# Minibinder substitutions against ribosomal protein uS2

The target was the bacterial small ribosomal subunit protein uS2.

Target sequence: MPRIPTLLELLQAGVHFGHRVSRRHPKTDQFIFGARNGIHIIDLNKTMSRLKETLESVSDIAARGGVILFVGTKKQAREIVKKAALDCGMPYVTSRWLGGTLTNYNEVFGMIKRYNELKEERDTGKLSKYTKKEQSRFIRFLEDTEEKVGGITDMKRPPDALFVIDIKKERTAVREANTKGIPVIALIDTNVNPDLIAHGIPSNDDAVKTIDLMTRLVAEAVKEGKERRGQEQAGEERQPEQQKQPAAAGSGA

Starting binder sequence: DDWAPSYLSKKEIRYLRVIYELAELVVEKGVVKSEDELLALFYDLVFNYNEEEVKRMVEEVKEKYQ

All structures and binding effects described here were predicted by computation, and none was measured in a laboratory.

## The binder's N-terminal loop

The first variant, W3E, scored below the starting design, which served as the reference until a variant outscored it. Binder Trp3 had rested against target Ala13 and Phe17. Glu3 stayed beside Ala13 and reached target Lys209 but lost Phe17, while the backbone of binder Tyr49 gained a hydrogen bond to target Arg36. A charged side chain was probably a poor replacement for an indole on this nonpolar patch.

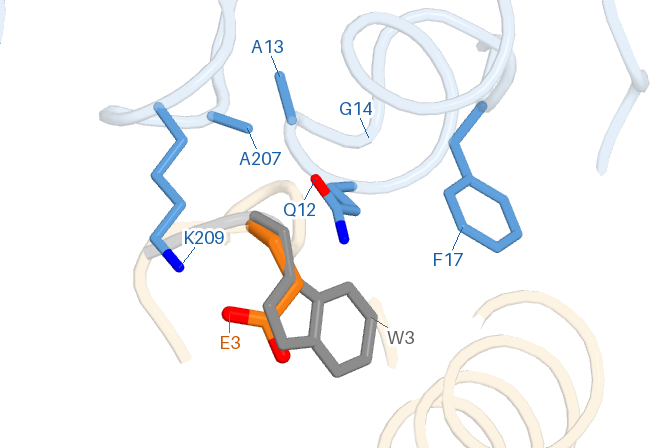
W3E near target Ala13, Phe17 and Lys209, with the old side chain in gray, the new one in orange and target residues in blue. Dashes in these pictures mark polar contacts in a single prediction; only those that persist from model to model count as bonds in the text.

With A4H, the modelled interface deteriorated sharply. Both alanine and histidine at this loop position only grazed target Ala207, so the contacts did not explain the loss. The larger side chain may have been hard to fit into the loop's bound shape.

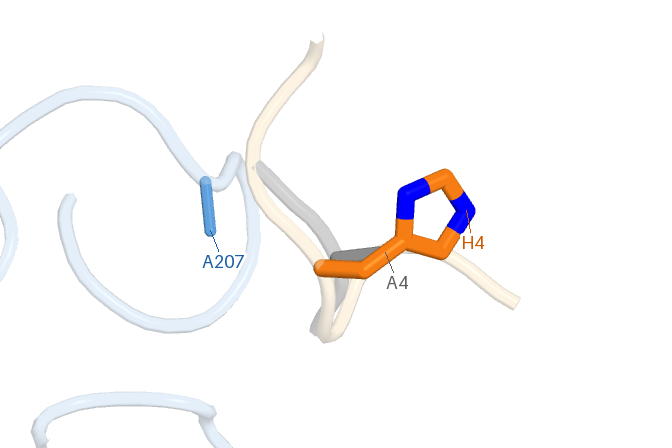
A4H beside target Ala207.

L8V was favored by the calculation and became the reference. Binder Leu8 had touched target Phe17 and Ile39, whereas the shorter valine touched only Phe17. Nearby, binder Trp3 reached target Lys209, binder Pro5 reached target Ala207, and binder Glu12 formed a salt bridge with target Arg36. The backbone of binder Tyr7 lost its hydrogen bond to target Arg20, and binder Val27 and Leu38 parted from target Leu8 and Leu11, respectively. A compact side chain may have let the loop and the start of helix 1 settle more favorably, outweighing those losses.

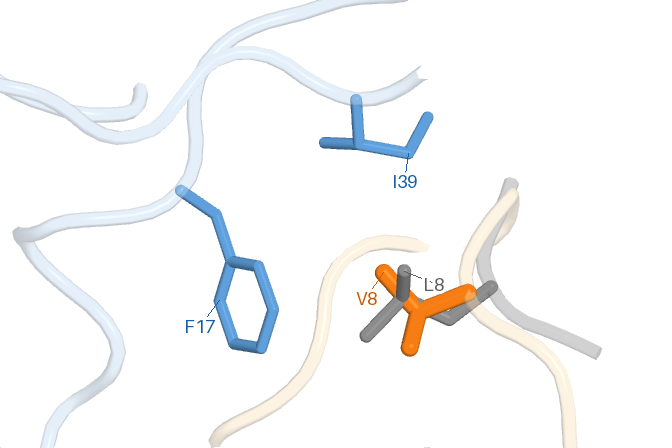
L8V with target Phe17 and Ile39.

The D2N variant was expected to be a weaker binder than the new reference. Asn2 preserved the main-chain hydrogen bonds to target Val208 and Lys209 and added packing against Lys209. Some other contacts formed as well, but binder Ser6 lost its side-chain hydrogen bond to target Asp206, and binder Glu24 lost its packing against target Gln12. Removing a negative charge near Lys209 may have contributed, although the mixed contact changes gave no firm explanation.

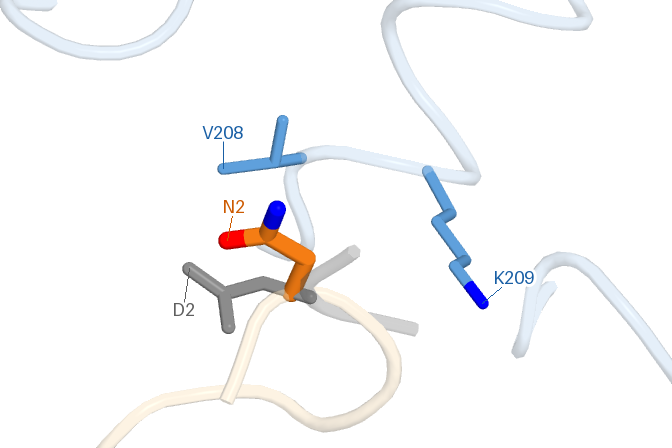
D2N next to target Val208 and Lys209.

## Helix 2 and the binder's N-terminus

The modelled interaction got weaker with F47Y, in helix 2. Binder Phe47 had lain across target strand residues Phe33, Gly34, Ala35 and Ile41. Tyrosine kept Phe33 and made a hydrogen bond to the Ala35 backbone, but gave up the remaining packing. Accommodating the hydroxyl probably shifted the ring out of a close fit, at a cost the new bond did not repay.

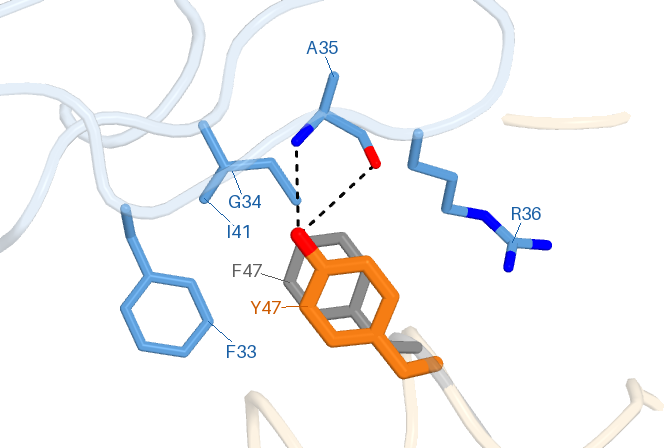
F47Y against target Phe33, Gly34, Ala35, Arg36 and Ile41.

L38F, in the same helix, was disfavored by the calculation. Binder Leu38 had contacted target Leu7, and phenylalanine met target Leu8 and Leu11 instead, while binder Tyr20 lost its packing against target Gln12. Either side chain suited a leucine-rich surface chemically, which suggested that the ring's size or shape was the difficulty.

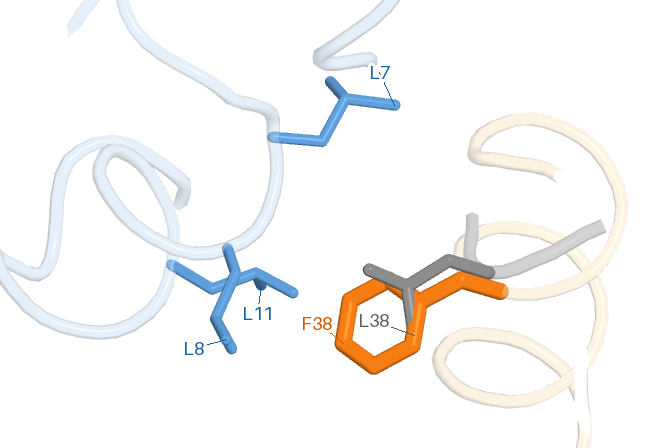
L38F facing target Leu7, Leu8 and Leu11.

D1S, at the binder's N-terminus, scored below the reference. Neither aspartate nor serine had a lasting contact with the target. Further along the loop, binder Ala4 gained contact with target Phe17, but binder Pro5 left target Ala207 and binder Tyr7 lost its hydrogen bond to target Asn204. The effect was presumably indirect, through loop position or charge.

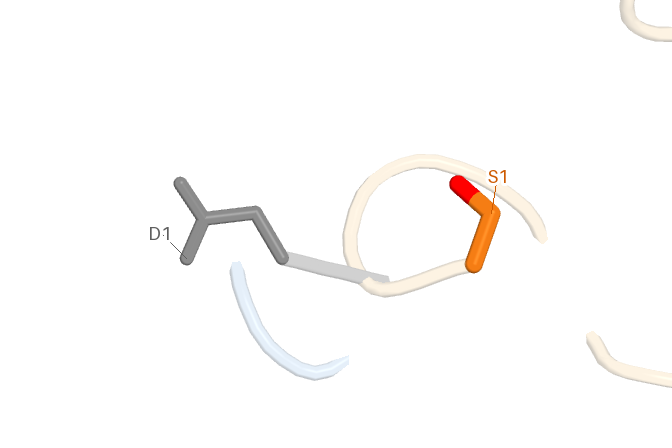
D1S with the old binder laid onto the new pose and no target residue close enough to draw.

Y43R made the modelled interaction much weaker. From helix 2, binder Tyr43 had fitted against target Phe33 and Ile41 while hydrogen bonding to the backbone of target Ile42 and Leu44. Arginine retained only Phe33. Its neighbors were affected too, with binder Leu39 exchanging target Leu44 for Phe33 and binder Phe47 losing target Ile41. The site appeared to need tyrosine's combination of a rigid ring and a well-placed hydroxyl, which a flexible, charged chain could not reproduce.

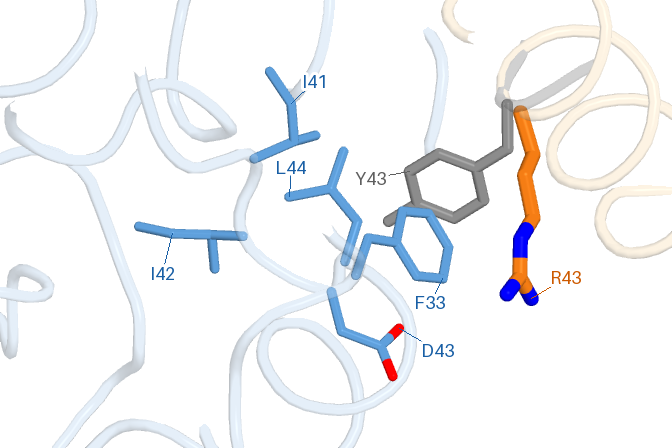
Y43R among target Phe33, Ile41, Ile42, Asp43 and Leu44.

The calculation strongly disfavored L38R. Arginine touched target Leu8 in place of Leu7, bringing a charge to a hydrophobic helix surface where it would probably be poorly solvated. Binder Tyr20 came away from target His16, and binder Tyr7 lost its hydrogen bond to target Asn204. New hydrogen bonds from binder Trp3 to the backbone of target Leu11 and Gln12 evidently did not compensate.

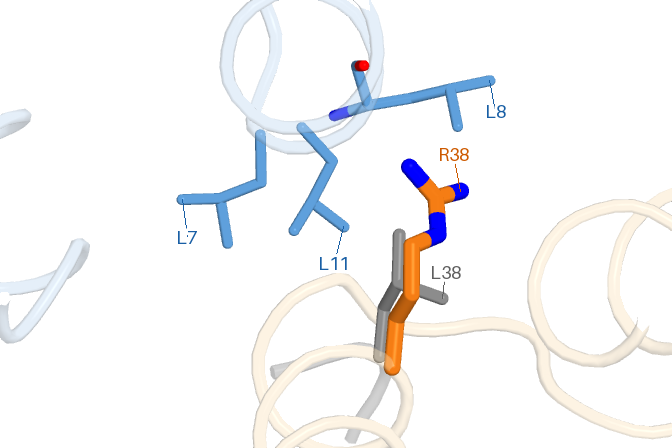
L38R beside target Leu7, Leu8 and Leu11.

L39F scored about level with the reference and was not carried forward. Phenylalanine at this helix 2 position touched target Leu7, Leu44 and Asn45, just as leucine had, so the site seemed to have room for a larger hydrophobic group. In the loop, binder Trp3 gained hydrogen bonds to the target backbone while binder Ser6 and Tyr7 lost side-chain bonds to target Asp206 and Asn204.

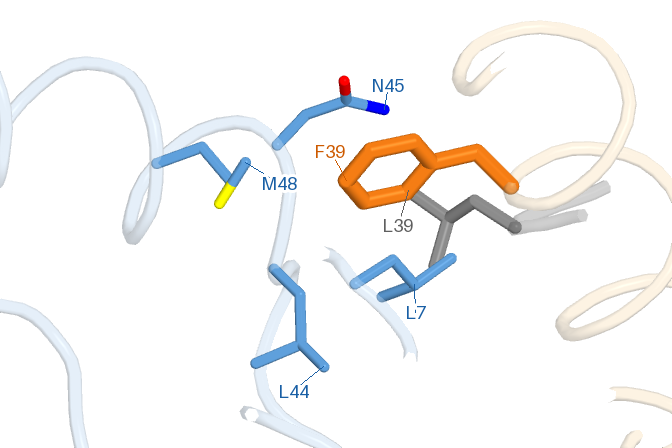
L39F with target Leu7, Leu44, Asn45 and Met48.

With E35D, the modelled interface improved, and this variant became the reference, carrying L8V as well. Binder Asp35, early in helix 2, kept glutamate's packing against target Leu7 and its hydrogen bond to that residue's backbone, but no longer touched target Thr6. Binder Val27 and Leu38 regained target Leu8 and Leu11. Binder Tyr20 traded packing against target His16 for a hydrogen bond, while binder Glu24 lost its hold on target Gln12. Making the same backbone bond with a shorter side chain may have drawn the helices closer to the target's leucines.

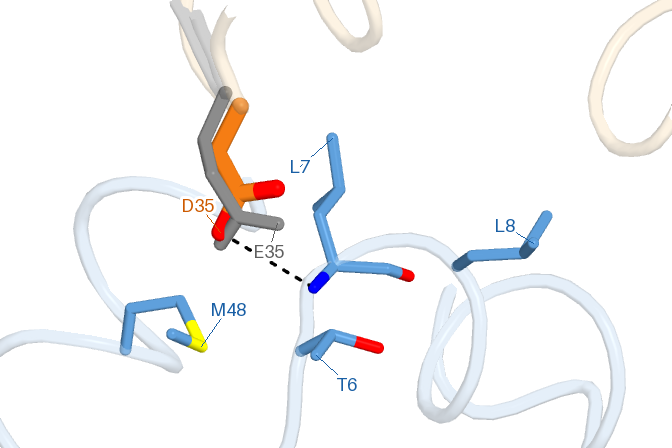
E35D near target Thr6, Leu7, Leu8 and Met48.

## Across both binder helices

Y20F, in helix 1, was expected to give a weaker binder than this reference. Binder Tyr20 had formed hydrogen bonds to target His16 and the backbone of target Leu11. Phenylalanine lay against target Leu11, Gln12 and His16 but had no hydroxyl to make those bonds. The bond from binder Asp35 to the target Leu7 backbone also disappeared. Despite contacts gained elsewhere, the result suggested that the hydroxyl helped to position the binder.

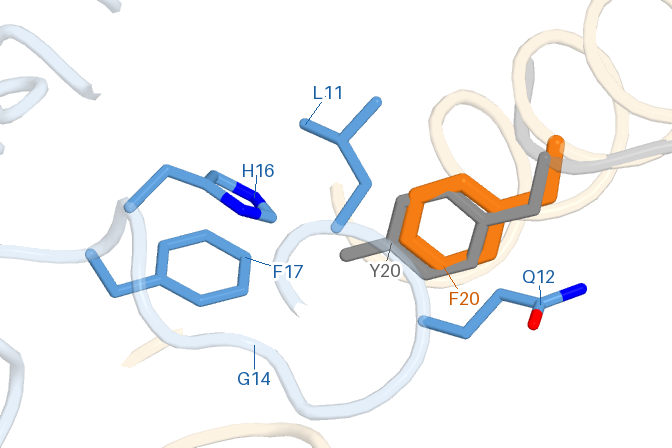
Y20F surrounded by target Leu11, Gln12, Gly14, His16 and Phe17.

The modelled interface deteriorated greatly with L39V. Leucine had stretched from helix 2 to target Leu7, Leu44 and Asn45, whereas valine reached only Leu7. Binder Asp35 also lost its hydrogen bond to the target Leu7 backbone, and binder Val46 moved from target Ile41 to Arg36. Since phenylalanine had been tolerated here, the likely problem was insufficient reach, perhaps compounded by valine's lower helix propensity.

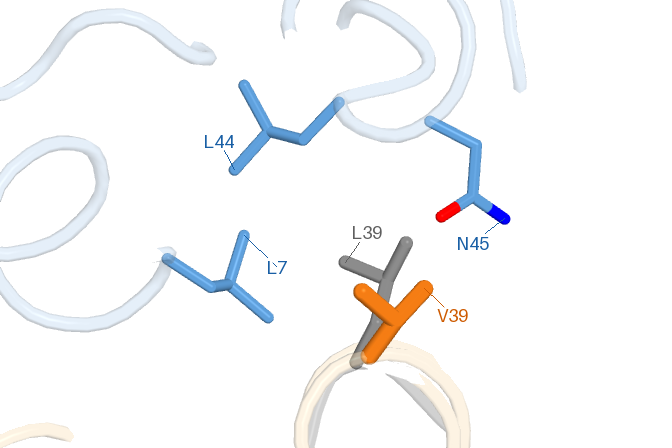
L39V opposite target Leu7, Leu44 and Asn45.

R14K left the modelled interaction essentially unchanged, and the reference kept Arg14. Neither side chain at this helix 1 position engaged the target consistently, and no other contacts shifted. That was in keeping with an exchange that preserved positive charge away from the interface.

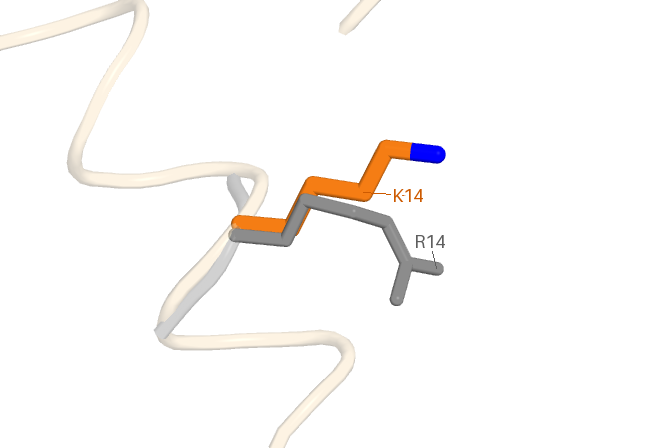
R14K, with no target residue near enough to be shown.

F47Y, tried again on the reference that now included E35D, scored below it. As before, tyrosine kept target Phe33 and bonded to the backbone of target Ala35, while losing phenylalanine's packing against Gly34, Ala35 and Ile41. Neighboring binder Val46 also lost target Ile41. Seeing the same trade in both backgrounds strengthened the inference that this strand surface preferred a ring without a hydroxyl.

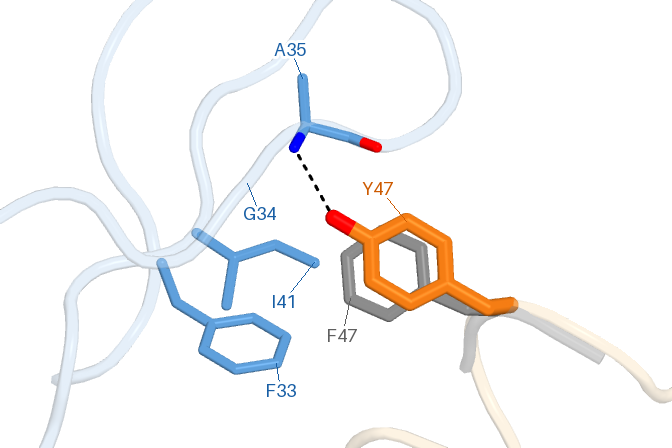
F47Y in the Asp35 background, with target Phe33, Gly34, Ala35 and Ile41.

## Around target Phe17

The V8W variant was expected to be a much weaker binder. Tryptophan in the loop kept valine's contact with target Phe17 and added target Ile39, but binder Tyr7 lost its own contact with Ile39. Binder Pro5 and Glu12 also lost packing against target Ala207 and Arg36, although binder Tyr15 and Glu24 gained hydrogen bonds. Both leucine and tryptophan reached Ile39 and both scored below valine, suggesting that bulk at position 8 displaced more useful neighbors.

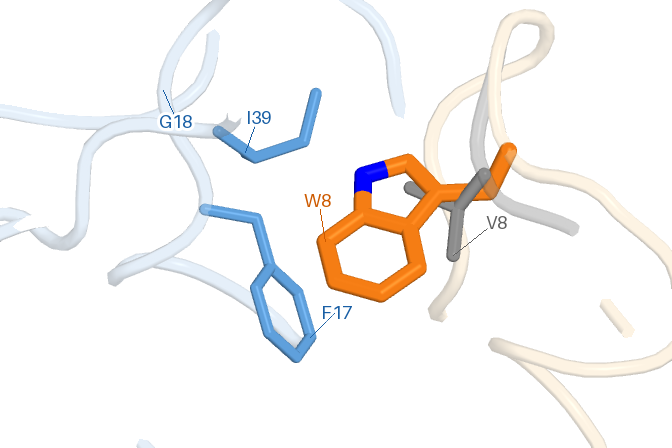
V8W near target Phe17, Gly18 and Ile39.

The modelled interaction got stronger with L16Y, which joined L8V and E35D in the reference. Tyrosine at this helix 1 position touched target His16 and Phe17, as leucine had, and the only new contact was between binder Glu12 and target Asn37. An aromatic ring may have matched the target's histidine and phenylalanine rings better than an aliphatic chain, though the unchanged partners left the cause uncertain.

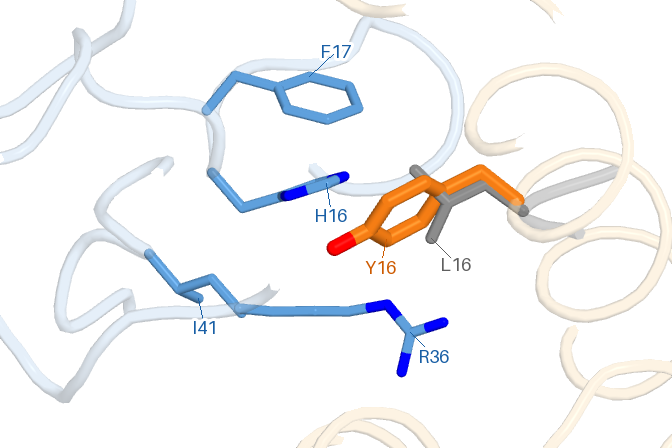
L16Y with target His16, Phe17, Arg36 and Ile41.

P5L was disfavored by the calculation. Leucine retained proline's contacts with target Phe17, Asp206 and Ala207 but lost Asn204. Binder Asp2 lost its main-chain hydrogen bond to target Lys209 and its packing against Val208, and the backbone of binder Ser6 no longer bonded to target Asp206. Binder Trp3 picked up contacts with target Gln12 and Gly14. Proline's constrained backbone had probably held the loop in a shape that lined up its hydrogen bonds.

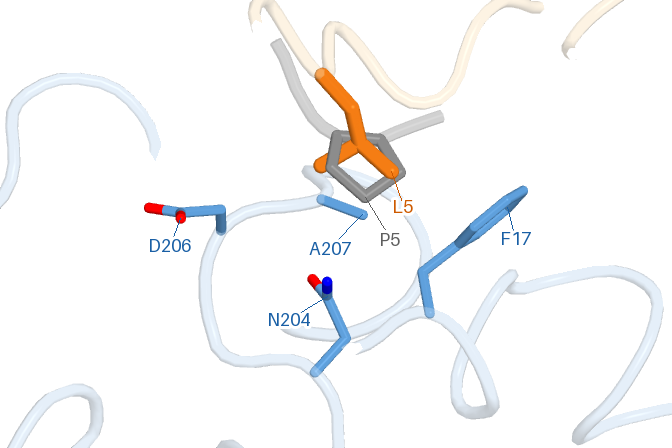
P5L beside target Phe17, Asn204, Asp206 and Ala207.

## The whole interface

The best design combined L8V, E35D and L16Y. It was expected to be a much stronger binder than the starting design, and its interface was predicted with confidence.

Final binder sequence: DDWAPSYVSKKEIRYYRVIYELAELVVEKGVVKSDDELLALFYDLVFNYNEEEVKRMVEEVKEKYQ

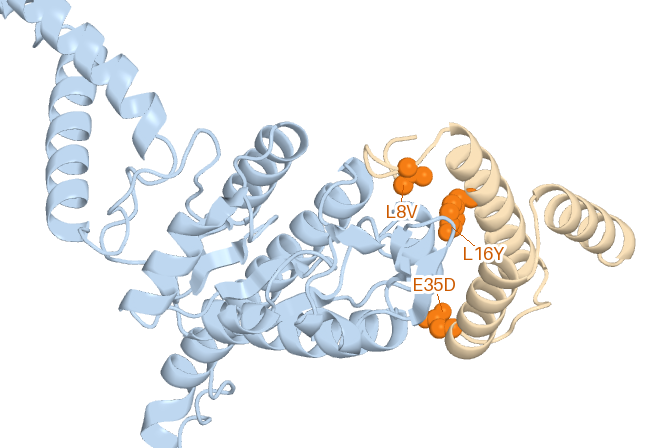
The final complex, with the target in pale blue, the binder in pale orange and the side chains changed by L8V, L16Y and E35D as orange spheres.

In the binder's loop, the predictions favored Trp3, a rigid Pro5 and a compact Val8 around target Phe17. Binder Asp2, Ser6 and Tyr7 supplied hydrogen bonds to the target stretch from Asn204 to Lys209. Binder Asp1 and Ala4 were preferred over their tested replacements despite having little or no direct contact.

In helix 1, the calculation favored an aromatic Tyr16 against target His16 and Phe17, and a Tyr20 whose hydroxyl could bond to target His16 and the Leu11 backbone. Binder Glu12 added a salt bridge to target Arg36. In helix 2, it favored a short, acidic Asp35 at the backbone of target Leu7, leucine at position 38, and a hydrophobic residue with at least leucine's reach at position 39. The target's strands were best served by binder Tyr43, which combined packing with hydrogen bonds to the backbone, and by the plain ring of binder Phe47.

The predictions argued against charged replacements at binder positions 3, 38 and 43, extra bulk at positions 4, 8 and 38, a shorter residue at 39, and loss of the proline or the N-terminal aspartates. They favored a tyrosine hydroxyl where it found a partner while the ring stayed packed, as at position 20, and disfavored it where the hydrogen bond came at the expense of packing, as at position 47.